Q: The target is a TonB C-terminal domain-containing protein from Sphingomonas: MTLLTLLTLVQAMPLVPTPVPAAPPIARSPIDWAALPPLPYRRTPQPTTSMVNFVVTELRRNECPRPMPVMGRTQLQVDVAVLIGEDDLVRATIPRAIGCPTVEQYGAGLVVSFARGNLMPHFVKGGSWYRASLRFDWTE

The starting binder is a nanobody of 116 residues: QLQLVESGGGLVQAGGSMRLSCAASGSIRDYAMGWHRQAPGKQRELVAAIFFSLTRYDDSVKGRFTISRDNTKNTVYLQMNSLKVEDTAVYYCARAEVPGDEPDYWGQGTQVTVSS

Structure prediction before any mutation:
Amino acid sequence: MTLLTLLTLVQAMPLVPTPVPAAPPIARSPIDWAALPPLPYRRTPQPTTSMVNFVVTELRRNECPRPMPVMGRTQLQVDVAVLIGEDDLVRATIPRAIGCPTVEQYGAGLVVSFARGNLMPHFVKGGSWYRASLRFDWTE
Amino acid sequence: QLQLVESGGGLVQAGGSMRLSCAASGSIRDYAMGWHRQAPGKQRELVAAIFFSLTRYDDSVKGRFTISRDNTKNTVYLQMNSLKVEDTAVYYCARAEVPGDEPDYWGQGTQVTVSS
Repeated sequence: MTLLTLLTLVQAMPLVPTPVPAAPPIARSPIDWAALPPLPYRRTPQPTTSMVNFVVTELRRNECPRPMPVMGRTQLQVDVAVLIGEDDLVRATIPRAIGCPTVEQYGAGLVVSFARGNLMPHFVKGGSWYRASLRFDWTE
Repeated sequence: QLQLVESGGGLVQAGGSMRLSCAASGSIRDYAMGWHRQAPGKQRELVAAIFFSLTRYDDSVKGRFTISRDNTKNTVYLQMNSLKVEDTAVYYCARAEVPGDEPDYWGQGTQVTVSS
């Protein structure tokens, strides 16, 4: 028995491109990740070395699936669906599952941090869903 | 300008418990919050951190200390159980944008002394 089984911190956000009132709990509707528009950053953020180091440590510590290195470099993409409200604030995040709940939740939190004060103004009335993609890149 | 004020430190016997509080003058919800400590003659070290639902602990305190927060009160807590003499230090609350960043705000610290 490992302590890793006790650290699953998955946060599920509602998947609501079209509201379904009072529906019972069901399997989450699949997100069409390719159809989500990119989150409109004013300045496109890049993960810092410290953020990459955090991800690498968490992948190792939790024995998560790791991408295969290509020419000595490893790249991990973490996609996050992001609901931006009419006030241009992040209202919800849903990270794409990659088999590593701690890295998934970290990515969702990074998107909130990167979006703070950094989104193009005048978003769609009623709020809208976007895709934020984080790329973590390191050498082995 | 965010202010962080620690409280709850003091003298406690080994094996005892103590709870530290860190009151923030503004919202902490979207930030990484941490407890650091500095023992005499040693470098300051991260003890525990919380970022949204993620928590992390230094191996020396894992299973004994619990970090938590109350976003409605802008307060972070450190519950310390099974205290040891080596836990004696000044404990500092800190805020960073995300885990892994250097903190951008620090409290003044609160002394914790564990007697044998």

How does it sit on the target?

A: Every structure and outcome here comes from prediction rather than measurement. Numbering runs sequentially along each chain, not by an antibody scheme.

The nanobody sets all three CDR loops against a mostly helical surface. In CDR1, D30 and Y31 lie by the target's R116. In CDR2, F51, F52 and L54 cover the target helix bearing T102, Y106, G109 and V112, while R56 pairs with the target's E58. In CDR3, E97 meets the target's S113 and R116, and V98 and P99 rest on its M51, F54, Y106 and L110.

Q: Binder D30 leans on the target's V112 and makes a backbone hydrogen bond to its R116. If we introduce D30E, should we expect the binder to improve?

A: Yes, improvement is expected. E30 keeps both contacts and adds a salt bridge with R116. The extra methylene probably lets the acid reach that positive charge more comfortably. This variant becomes the parent, the best design so far, on which the next swap is made.

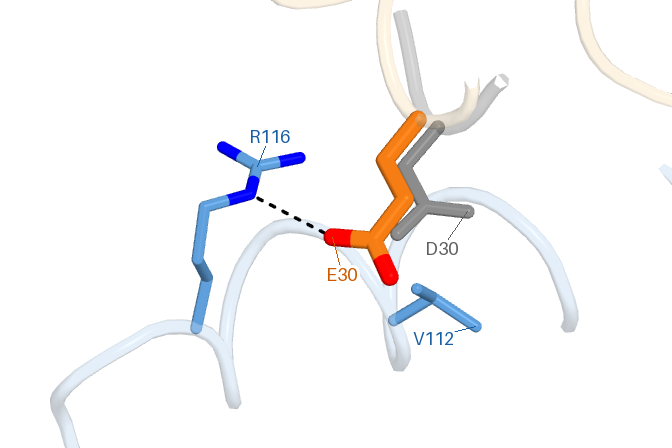
D30E beside target V112 and R116, with the old side chain gray, the new one orange and the target's residues blue. These views use one predicted model apiece and draw its polar contacts as dashes; only those that persist from model to model count as bonds in the text.

Q: Binder F51, in CDR2, rests against the target's Y106 and G109. I'm curious whether F51D leaves the target bound more firmly than the parent does.

A: No, far less firmly, by the prediction. The variant has no reliable placement on the target, so its contacts are unknown. A glycine leaves a helix surface open for a flat ring to cover, and aspartate likely removes that cover while putting a charge in a nonpolar spot. F51 stays.

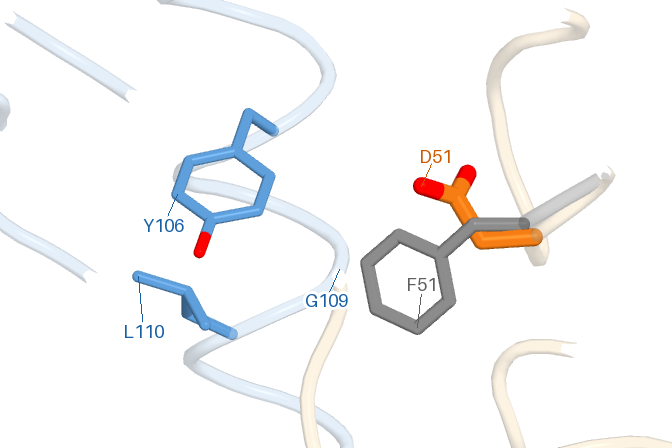
F51D, with the variant laid onto the parent's pose, near target Y106, G109 and L110.

Q: Binder R29, in CDR1, has no lasting contact with the target. Quick sanity check on R29S: gain, loss, or wash?

A: A predicted gain. S29 has no lasting contact either. Elsewhere, binder E97 regains the hydrogen bond to target S113 seen in the starting design, and binder K62, in the framework, no longer sits near the similarly charged target R61. The effect may be indirect, through how the loop settles. The parent now carries S29 and E30.

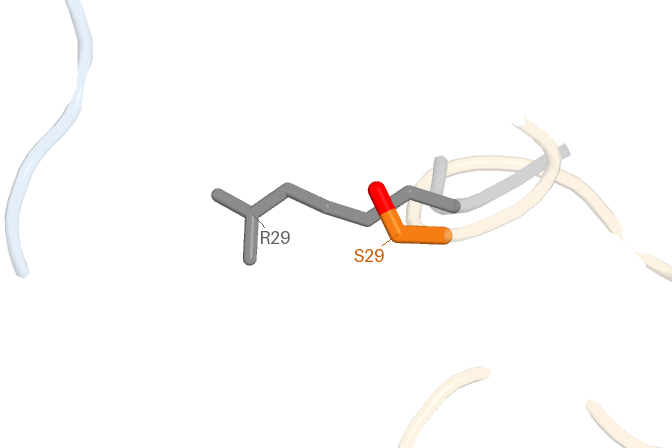
R29S, with no target residue close enough to be drawn.

Q: Binder G100, in CDR3, only grazes the target's S50 and F54. Relative to the parent, would G100A be expected to raise or lower binding?

A: Lower it, most likely, and by a lot. A100 presses on F54, but the neighboring binder P99 loses its backbone hydrogen bond to target Y106. Glycine fits spaces and backbone angles that other residues cannot, so even a methyl group may distort this loop. The swap is dropped.

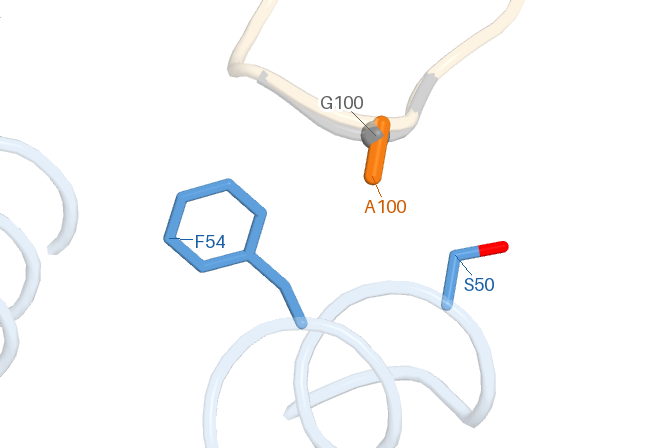
G100A, with the parent laid onto the new pose, beside target S50 and F54.

Q: Binder E30 touches target V112 and holds target R116 by a backbone hydrogen bond and a salt bridge. Is going back with E30D, now that S29 is present, something I'd regret ordering?

A: Probably; predicted binding gets worse. D30 makes the same contacts here, salt bridge included, so the contacts alone don't explain the decline. Glutamate's length may give the pairing better geometry, which would fit the results in both directions. E30 stays.

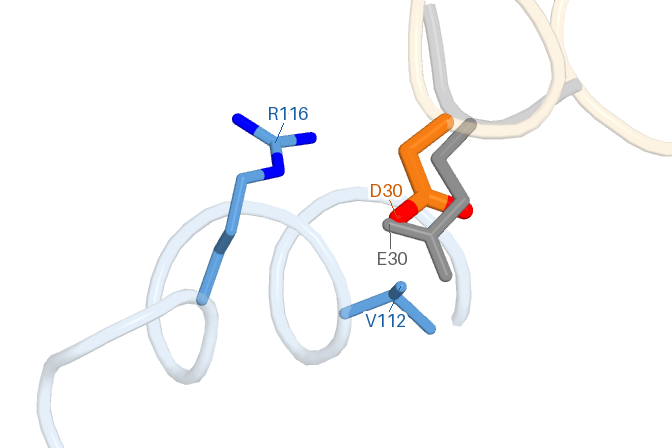
E30D beside target V112 and R116.

Q: Binder V98, in CDR3, nestles against the target's M51 and L110. If we introduce V98L, should we expect an improvement?

A: No, expect a steep decline. The prediction finds no convincing way to seat this variant. Leucine is also hydrophobic, but it is longer and branches farther from the backbone, so it may overfill a space that suits valine. The parent keeps V98.

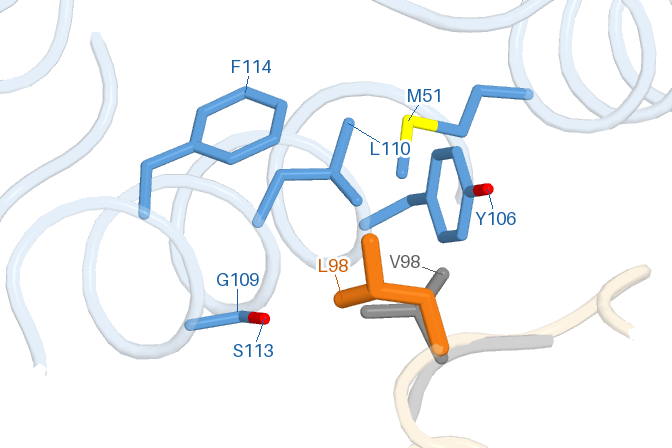
V98L, with the variant laid onto the parent's pose, among target residues including M51, Y106 and L110.

Q: Back to binder G100 and its light brush with target S50 and F54. Does G100F leave the target bound more firmly than the parent does?

A: No, the modelled grip is far weaker, and no trustworthy pose emerges. Pairing a ring with F54 sounds plausible, but together with the alanine result, this suggests the loop needs glycine's small size or flexibility. G100 stays.

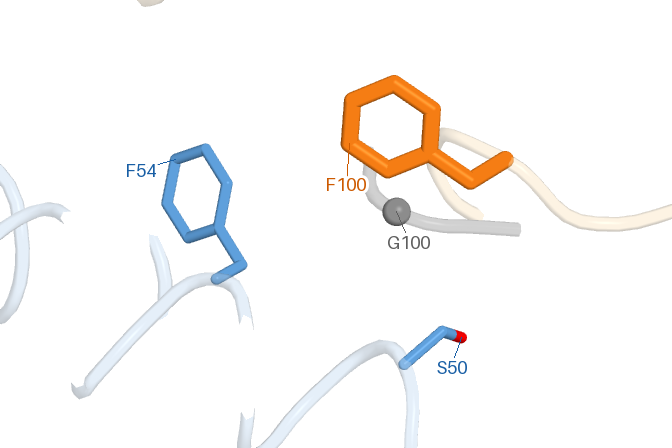
G100F beside target S50 and F54.

Q: Binder P99 lies against the target's F54 and Y106, with a backbone hydrogen bond to Y106. Quick check on P99L: gain, loss, or wash?

A: A large predicted gain. L99 keeps all those contacts. Over in CDR2, binder S53 gains a hydrogen bond to target Q105, and binder L54 now touches Q105 too, although binder K62 is again close to target R61. Leucine may fit the aromatic pair better, or release proline's backbone constraint, letting the whole nanobody settle. L99 joins S29 and E30 in the parent.

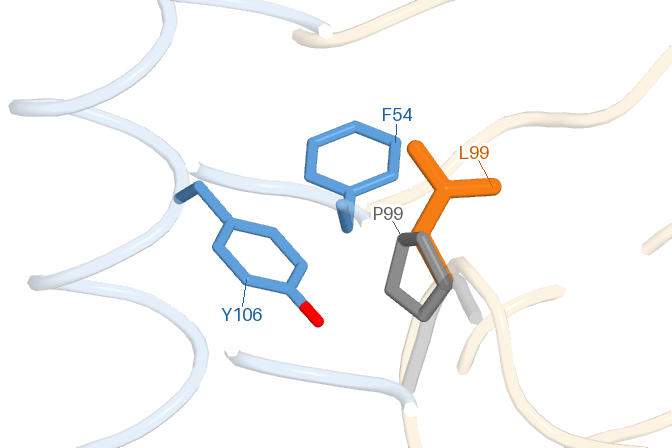
P99L beside target F54 and Y106.

Q: Binder Y31, in CDR1, lies against the target's R116. Relative to the new parent, would Y31W be expected to raise or lower binding?

A: Neither; it would likely leave binding about the same. W31 rests on R116 as well. Either aromatic ring can presumably offer the arginine a flat face, and the larger one finds no additional partner. The parent keeps Y31.

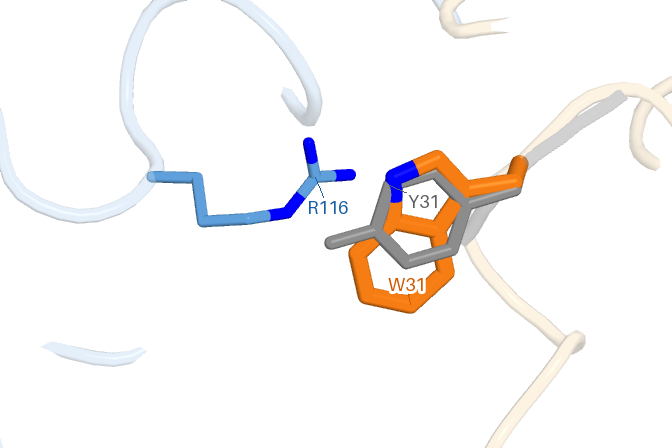
Y31W beside target R116.

Q: Binder E97, in CDR3, hydrogen bonds to target S113 and forms a salt bridge with target R116. Is E97G something I'd regret ordering, binding-wise?

A: Probably; computed binding gets far worse. G97 makes only glancing contact with S113, and both polar links are gone. Losing the carboxylate is the likely cause, and glycine may also loosen the loop. E97 stays.

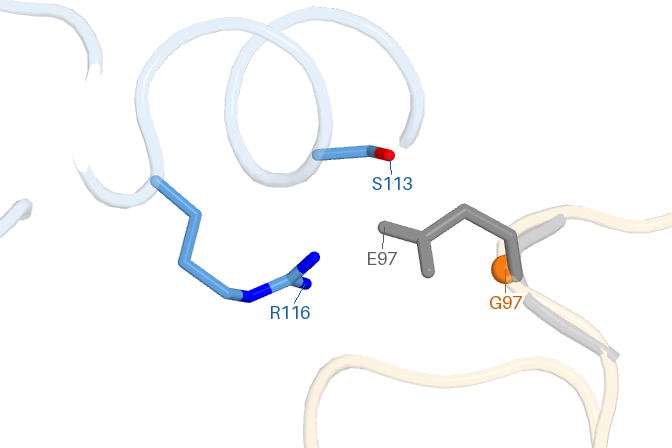
E97G beside target S113 and R116.

Q: Binder R56, in CDR2, forms a salt bridge with target E58 but also sits near the positive target R61. If we introduce R56Y, should we expect the binder to improve?

A: No, expect a decline. Y56 leans on R61, the salt bridge disappears, and the nanobody shifts on the target. The attraction to E58 seems to be worth more than relief from the nearby like charge. The parent keeps R56.

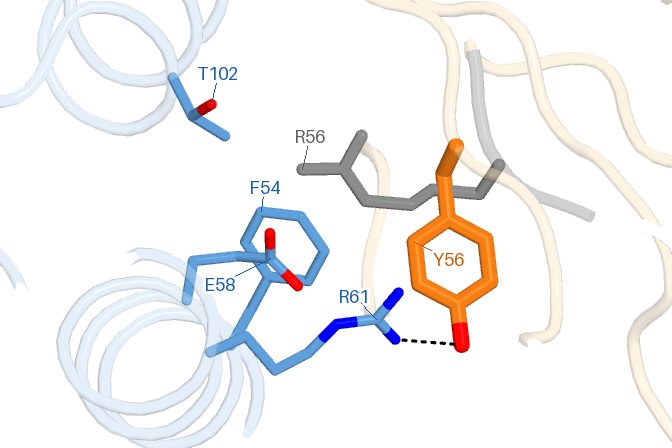
R56Y among target F54, E58, R61 and T102.

Q: Binder L99 contacts target F54 and Y106, and its backbone hydrogen bonds to Y106. I'd appreciate your insight on whether L99V holds the target more firmly than the parent does.

A: No, less firmly in the prediction. V99 keeps those local contacts, but binder S53 loses its hydrogen bond to target Q105. Leucine's longer reach may help seat the nanobody so that CDR2 meets Q105, which suggests its benefit goes beyond removing proline. L99 stays.

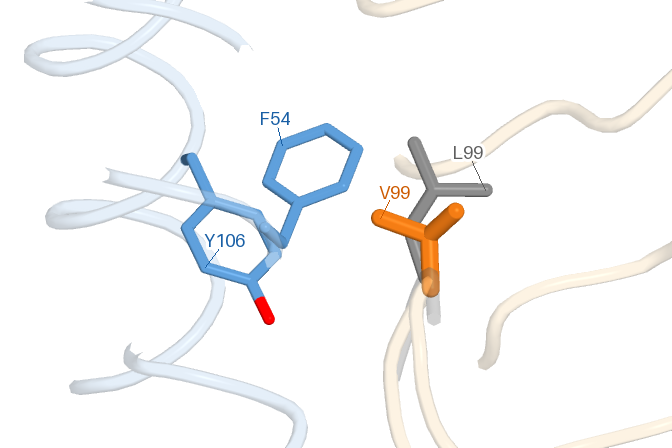
L99V beside target F54 and Y106.

Q: Returning to binder E97, with its hydrogen bond to target S113 and salt bridge to target R116, is E97Y a gain, a loss, or a wash?

A: A large predicted loss. Y97 touches the target's M51, S113 and F114 and hydrogen bonds to the S113 backbone, but it cannot form the salt bridge. Binder E30 trades its backbone hydrogen bond to R116 for one to S113 and now presses against R116, while binder F51 picks up target L110. The added contacts apparently cannot replace the charge pair, which glycine also lacks. E97 stays.

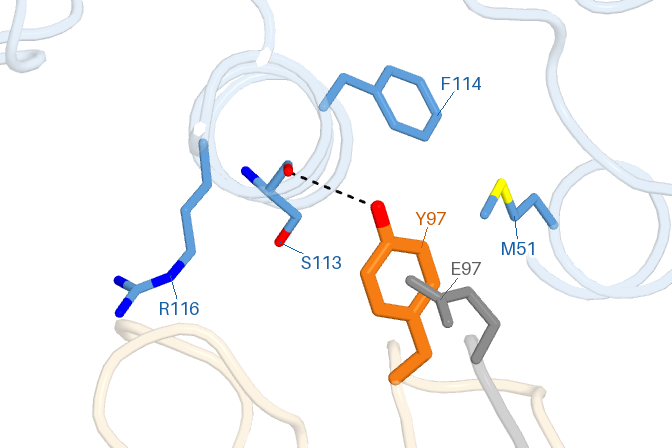
E97Y among target M51, S113, F114 and R116.

Q: Binder V98 still sits against target M51 and L110, but its neighbor is now L99. Would V98L be expected to raise or lower binding in this parent?

A: Lower it, most likely, and sharply. Once more the variant cannot be placed with any confidence. Since that happens with either proline or leucine next door, the limit probably lies in the space around position 98 itself. V98 stays.

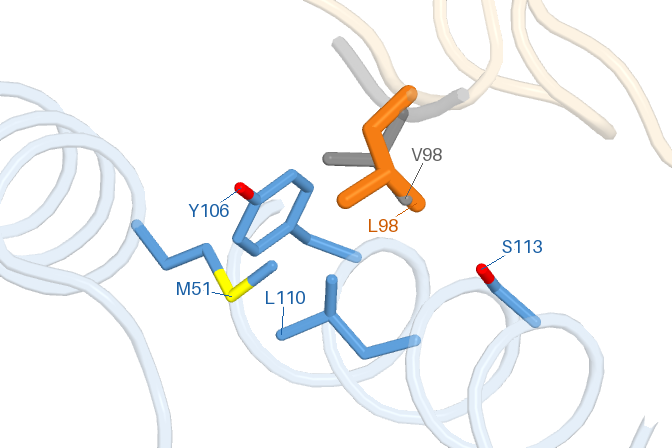
V98L among target M51, Y106, L110 and S113.

Q: Binder D101, in CDR3, hydrogen bonds to the target's S50. Would I regret ordering D101Q?

A: Not really; predicted binding is essentially unchanged. Q101 loses the hydrogen bond and only skims the target's T48, S50 and M51. That bond probably contributes little, perhaps because water can satisfy the same groups. The parent keeps D101.

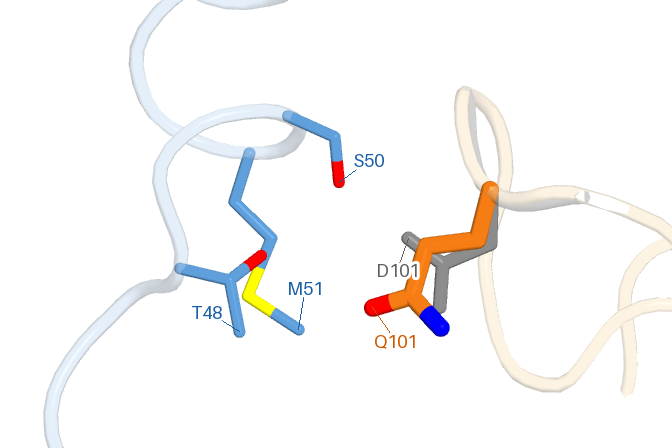
D101Q near target T48, S50 and M51.

Q: Which design comes out best overall?

A: The one carrying R29S, D30E and P99L. It is predicted to bind far better than the starting design, and its interface is modelled with confidence. Its sequence is: QLQLVESGGGLVQAGGSMRLSCAASGSISEYAMGWHRQAPGKQRELVAAIFFSLTRYDDSVKGRFTISRDNTKNTVYLQMNSLKVEDTAVYYCARAEVLGDEPDYWGQGTQVTVSS

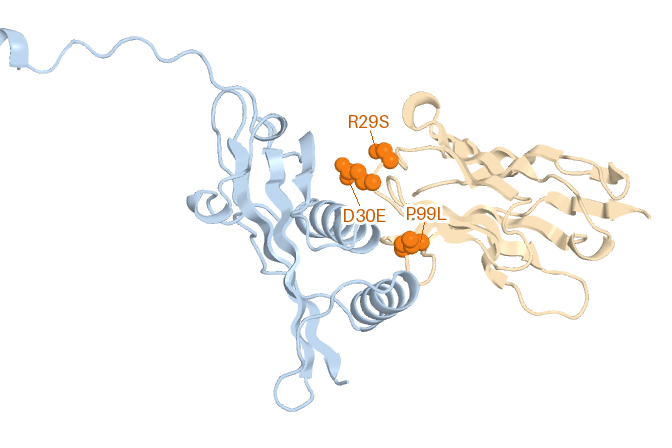
The whole final complex, with the target pale blue, the binder pale orange and the side chains that differ from the start as orange spheres.

Q: So what does this target want from a binder?

A: The predictions favor closely fitted nonpolar side chains on its helices, backed by charge pairs. In the binder's CDR3, that means a compact valine at 98 against target M51 and L110, a leucine at 99 against target F54 and Y106, and a glycine at 100. In CDR2, they favor keeping the ring of F51 over target Y106 and G109. Binder F52, S53 and L54 extend that contact, though no swap tests them.

The target's R116 is best served by binder glutamates at 30 and 97, with tyrosine or tryptophan at 31, and its E58 by binder R56. Serine is favored over arginine at binder position 29, apparently indirectly, while 101 accepts aspartate or glutamine.

The predictions argue against putting an acid at binder position 51, enlarging 98 or 100, shortening 30 or 99, or giving up the salt bridges at 56 and 97, even for an aromatic ring that finds new contacts.